Q: What is the target, and where does the binder sit?

A: It is an acyl carrier protein from Nocardia, and a 90-residue minibinder sits against a largely helical patch of it. Every structure and outcome here is computed, and none is measured.

Q: The target sequence is: MSIEQAVRDDISGYLLAHYEIDLNELPPDTTVRDLGVDSLGLLAIANLIEKKYGFSMDDERLASVRTLSDLLEFIRLKSEEAEKAAPVGTE

The starting binder is: SLSRYERQAVLYEDLSALARDAFAGDPDVERKVVVAIRKARRLGVTDDEFARVLRAVHDKHKAKAGGDPLKQKRLRQLIMMILRAWDANA

Structure prediction before any mutation:
């Protein structure tokens, strides 16, 4: 499982447990703030991922997240940046 | 030992003071965050109590920041310091 998919699964679980949001049942253009996820909620999600995976989620682009699609794209970009920056063995 | 209400009130006042310090640009705020969070852990503040207090502090100071980009940035940075400190001192 890729880091991106693992991060998506963790965020999906968090959103379901704490906000009763099922990503699979909502259009990707759904505005996260309309579902009750505000700037503090996004920071809590960022901290969760940073803690588990060790790459920084403290990024000004987080302030631009409006929709579920924006959140997932932000996660994809951060995961990709973390993978490119790491001096990783070939396994 | 303090009641659930009392320890939440202590944390609320401590974090509110830190938000004011952060808005003022206090260079010592990160150290003060660690001190406040270690105190909260010693008092037995639970994860649920911490989350409730953090929500209240965030909402109050977000309203005080208004549309001021510098205050918004300082609040965001403070919240991340608090979250990191809470996890690091579990």
């Amino acid at each position: 499982m890729s880091i991106e998919q693992a991060v998506r699964d963790d965020i999906s679980g968090y959103l379901l447990a704490h906000y009763e949001i099922d990503l699979n049942e909502l259009p990707p253009d759904t505005t996260v703030r309309d579902l009750g996820v505000d700037s503090l909620g996004l920071l809590a999600i960022a901290n969760l991922i940073e803690k588990k995976y060790g790459f920084s989620m403290d990024d000004e682009r987080l302030a631009s997240v409006r929709t579920l699609s924006d959140l997932l794209e932000f996660i994809r970009l951060k995961s990709e940046e973390a993978e490119k920056a790491a001096p990783v063995g070939t396994e | 030992s303090l009641s659930r209400y009392e320890r939440q009130a202590v944390l609320y006042e401590d974090l509110s003071a830190l938000a004011r310090d952060a808005f003022a640009g206090d260079p010592d705020v990160e150290r003060k965050v660690v001190v406040a969070i270690r105190k909260a852990r010693r008092l037995g503040v639970t994860d649920d109590e911490f989350a409730r207090v953090l929500r209240a502090v965030h909402d109050k100071h977000k309203a005080k920041a208004g549309g001021d980009p510098l205050k918004q940035k300082r609040l965001r940075q403070l919240i991340m310091m608090i979250l990191r400190a809470w996890d690091a001192n579990a």

How do they meet?

A: Binder helix 3 covers target L40, while helix 4 covers target L43 and N47. Salt bridges to target D38, E50 and K51 flank the patch.

Q: Round 1 makes the binder substitutions R55L, H58F, M80L and L83A. What happens?

A: Predicted affinity decreases sharply. R55's salt bridge to target D38 and H58's hydrogen bond to target S39 are given up, and both residues lying against target N47 change shape. No reliable pose emerges, so the start remains the current lead.

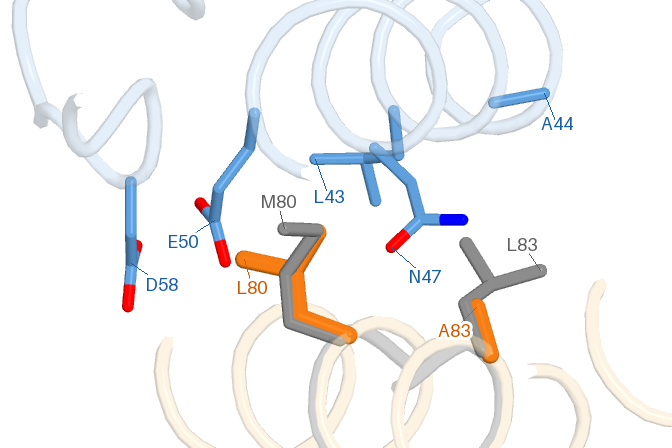
M80L and L83A are overlaid on the earlier pose, with old side chains gray, new ones orange, and target residues including L43 and N47 blue. Each close-up shows one of several predicted models, with close polar atoms joined by dashes; some don't hold up in repeat predictions, and the text doesn't count them.

Q: What about R55A and R84E in round 2?

A: They are predicted to be very damaging. The two arginines pair with target D38 and E50. Alanine cannot do that, and glutamate may repel E50.

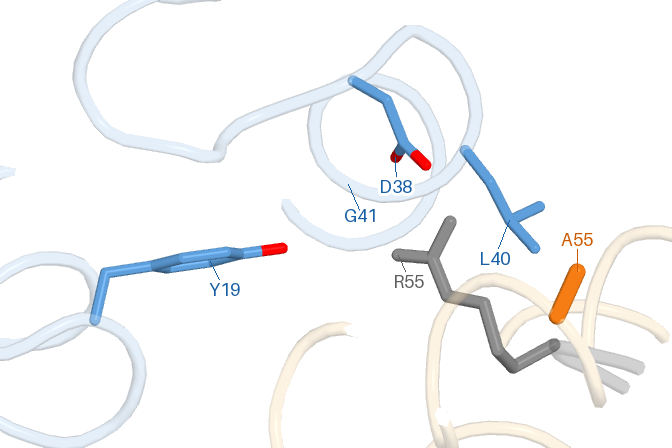
R55A appears beside target D38 and L40.

Q: Round 3 tries I79A and L83N. The result?

A: The pair is predicted to be very harmful. I79 rests on target L43 and L83 on target N47. Shrinking one and making the other polar probably strips helix 4 of needed nonpolar surface.

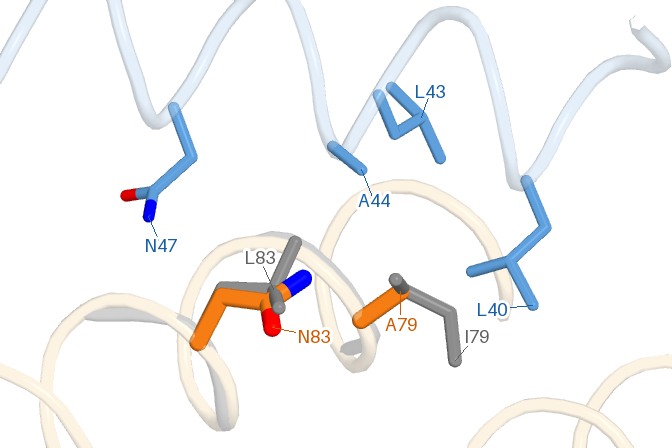
I79A and L83N are placed on the earlier pose near target L43 and N47.

Q: And round 4, with R55L, K62L, R76L and R84N?

A: Predicted affinity decreases greatly. Four positive charges disappear, including the partners of target D38 and E50, which plausibly suits this acidic rim poorly. The variant cannot be placed with confidence.

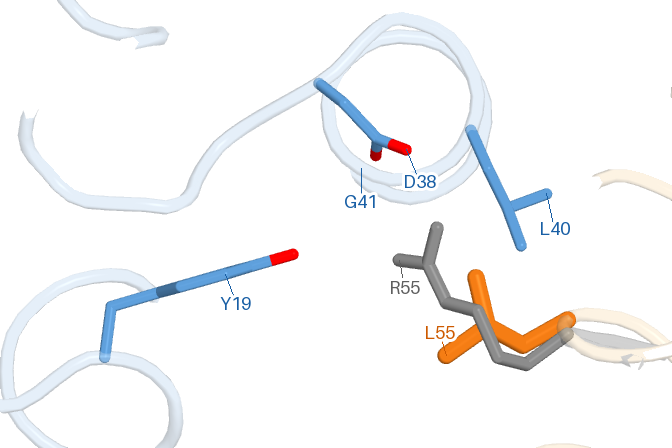
R55L is overlaid on the earlier pose by target D38 and L40.

Q: How do L54W and R84N fare in round 5?

A: They are predicted to be severely damaging. Tryptophan may be too bulky where L54 meets target L40, and asparagine cannot replace R84's salt bridge to target E50.

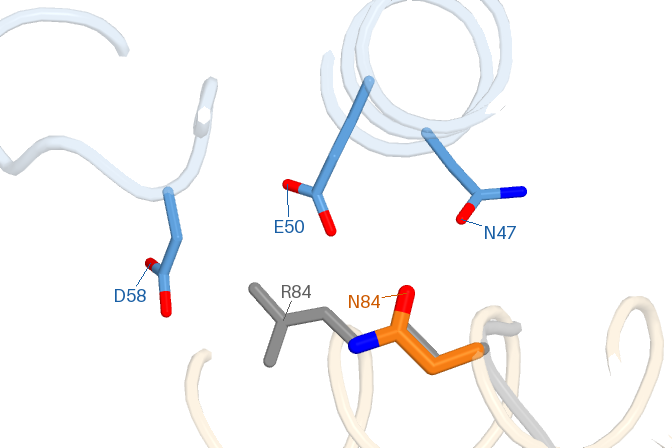
R84N is set on the earlier pose near target E50 and D58.

Q: Round 6 brings D59P, L83F and D87N. What follows?

A: Predicted affinity increases, and this becomes the current lead. Where L83 touches only target N47, the broader F83 ring also reaches L43 and A44. N87 keeps the hydrogen bond to target N47 and touches K51 without a salt bridge, while P59 removes a negative charge near target D38. Binder R76 gains a salt bridge and R55 loses one. The wider packing may explain the gain, though no substitution is isolated.

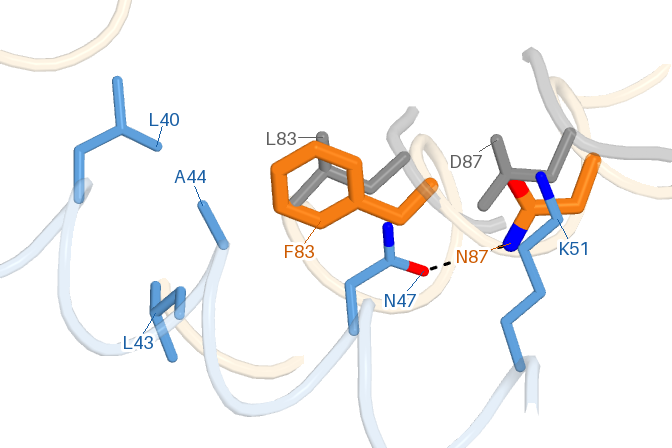
L83F and D87N face target L43, A44, N47 and K51.

Q: What do R76Y and M80L do in round 7?

A: They are predicted to be highly harmful. Tyrosine forfeits R76's salt bridge to target D58, and branched leucine may fit poorly where flexible M80 lies across target L43, A46 and N47.

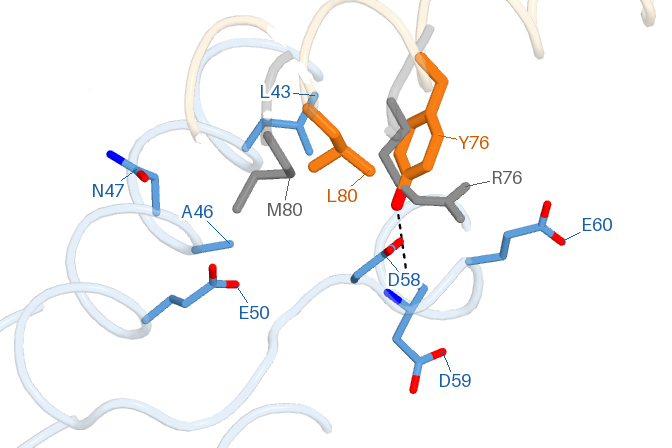
R76Y and M80L are shown with target L43, N47 and D58.

Q: Round 8 combines H58W, K73H and N87K. With what effect?

A: Predicted affinity decreases steeply. Without a dependable pose, the causes are inferred: tryptophan may crowd target S39 and L40, histidine probably loses K73's pairing with target E60, and lysine may repel target K51.

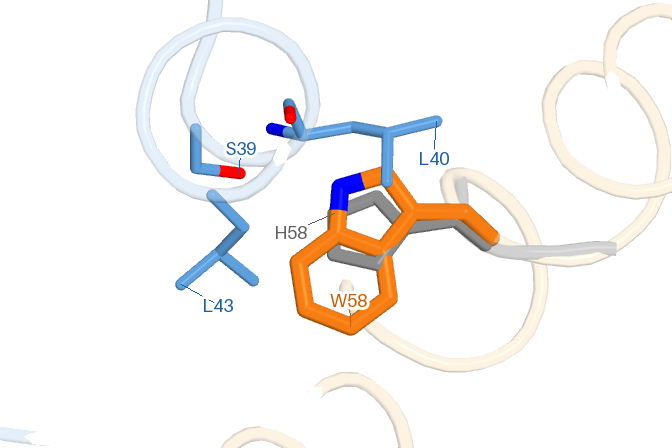
H58W is superimposed on the earlier pose beside target S39 and L40.

Q: And R20I, M80R, F83L and N87D in round 9?

A: The set is predicted to be harmful. R80 adds salt bridges to target E50 and D59, but L83 lacks the ring's contacts with target L43 and A44, a loss that may outweigh them. D87 still hydrogen-bonds to target N47, and position 20 is off the interface.

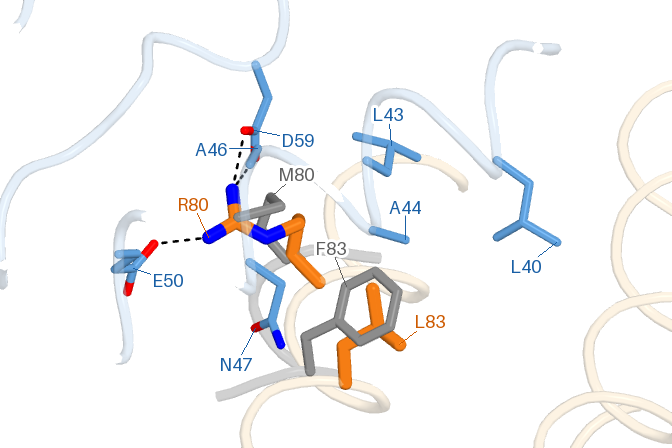
M80R and F83L appear among target L43, A44, E50 and D59.

Q: Round 10 tries V10E and N87D. How does it go?

A: Predicted affinity decreases. D87 keeps the hydrogen bond to target N47 and adds a salt bridge to K51, while position 10 has no lasting contact. Elsewhere, M80 leaves target D58, but R55 and F83 gain contacts, so the interface offers no clear explanation.

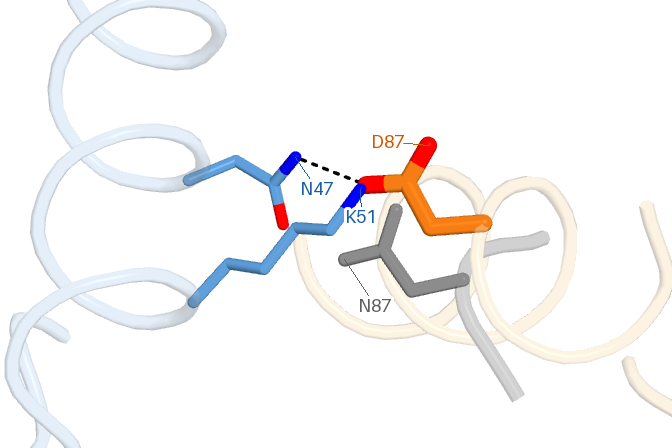
N87D sits beside target N47 and K51.

Q: What of L54V and R55K in round 11?

A: They are predicted to be very damaging. Both helix 3 positions touch target L40 before and after, so the contacts do not explain it. Shorter side chains may cover that leucine less well.

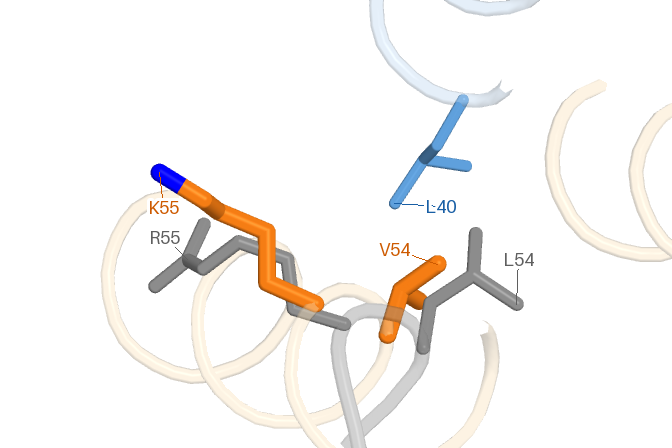
L54V and R55K are drawn with target L40.

Q: Round 12 makes Y5E, Q8E, E13D and K39R. The outcome?

A: Together they are predicted to be advantageous, and all four join the current lead. They lie in helices 1 and 2, with no persistent target contact before or after, leaving the gain unexplained.

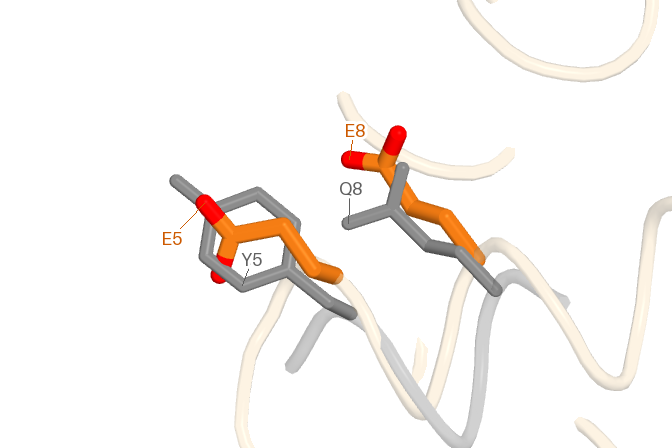
Y5E and Q8E are shown with no target residue close enough to draw.

Q: How about P59D and K62A in round 13?

A: The pair is predicted to be helpful and is carried forward. Aspartate returns near target D38 despite their like charges, and alanine drops K62's contact with target S39. Meanwhile R55 regains its salt bridge to target D38, F83 reaches target L40, and R76 trades target D58 and E60 for A63. A small shift in seating may be responsible.

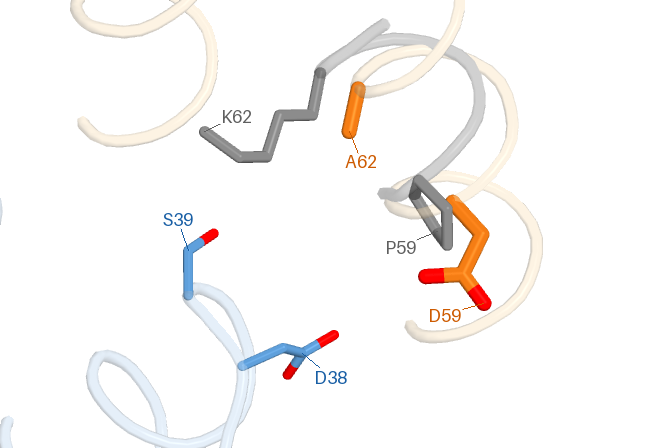
P59D and K62A appear near target D38 and S39.

Q: Round 14 has K73R, F83Y, R84Y and N87M. What happens?

A: Predicted affinity decreases drastically. The new residues cannot reproduce R84's salt bridges to target E50 and D58 or N87's hydrogen bond to target N47. Y83 may also bury a hydroxyl against the target's leucines.

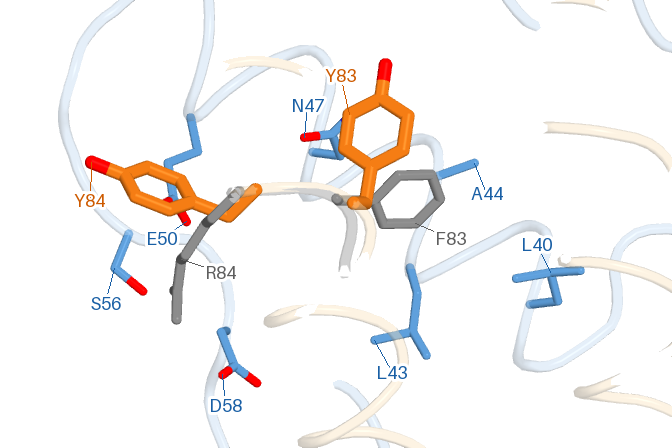
F83Y and R84Y are laid on the earlier pose near target L43, E50 and D58.

Q: And K73R, M80E, R84E and N87M in round 15?

A: They are predicted to be severely harmful, and no convincing complex forms. Glutamates replace M80's packing and R84's salt bridges, probably setting negative charge against target E50 and D58.

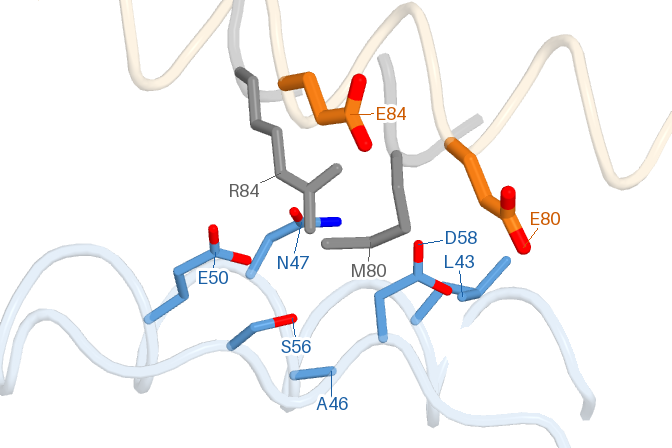
M80E and R84E are shown with target L43, E50 and D58.

Q: Round 16 pairs A62L with M80R. The result?

A: This is predicted to be damaging. Position 62 stays clear of the target. R80 pairs with target E50 and D59 and hydrogen-bonds to the M57 backbone, but loses methionine's packing against target N47 and D58. R84 also loses target D58, so the neighboring arginines may compete.

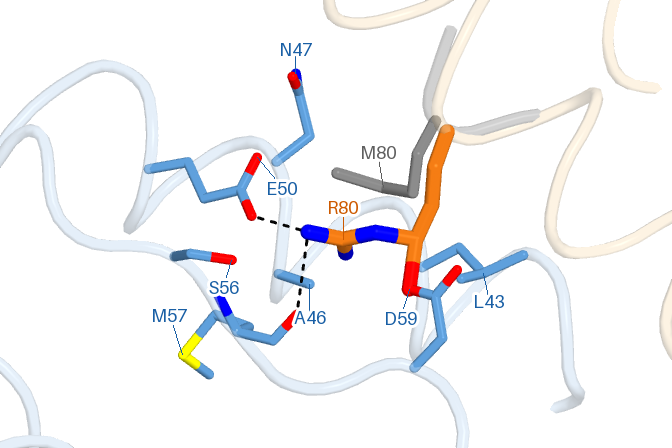
M80R is surrounded by target L43, E50, M57 and D59.

Q: What do R55W and F83L do in round 17?

A: Predicted affinity decreases sharply. Tryptophan cannot form R55's salt bridge to target D38, and leucine probably covers less of target L40, L43, A44 and N47 than the ring does.

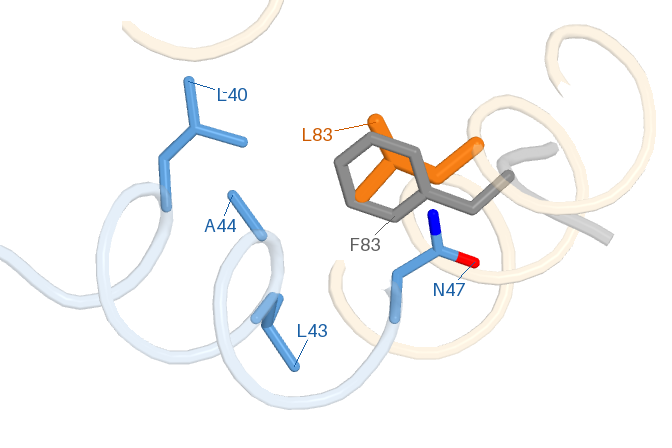
F83L faces target L40, L43, A44 and N47.

Q: Which design is best overall?

A: The one from round 13, with predicted affinity far above the start. It carries Y5E, Q8E, E13D, K39R, K62A, L83F and D87N.

Its sequence is: SLSREEREAVLYDDLSALARDAFAGDPDVERKVVVAIRRARRLGVTDDEFARVLRAVHDKHAAKAGGDPLKQKRLRQLIMMIFRAWNANA

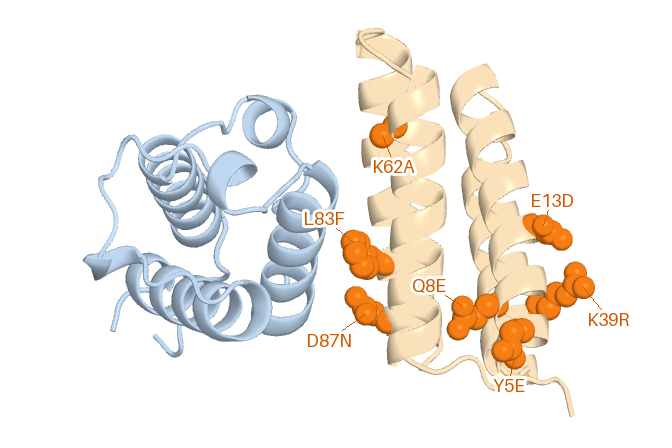
The whole complex shows the target pale blue, the binder pale orange, and side chains that differ from the start as orange spheres.

Q: What does this target want from a binder?

A: The predictions favor close packing over its two leucines: binder L54, R55 and H58 on target L40, binder R76, I79 and a flexible M80 on target L43, and phenylalanine at 83 spanning both. At the rim, they favor arginine at 55 for target D38, arginine at 84 for target E50 and D58, and a neutral asparagine at 87 for target N47.

They disfavor variants that remove those arginines, put acids at 80 or 84, or shrink the packing residues. Extra salt bridges are no guarantee, since both variants with R80 lose predicted affinity. Because every round changes several residues, each single-position preference remains an inference.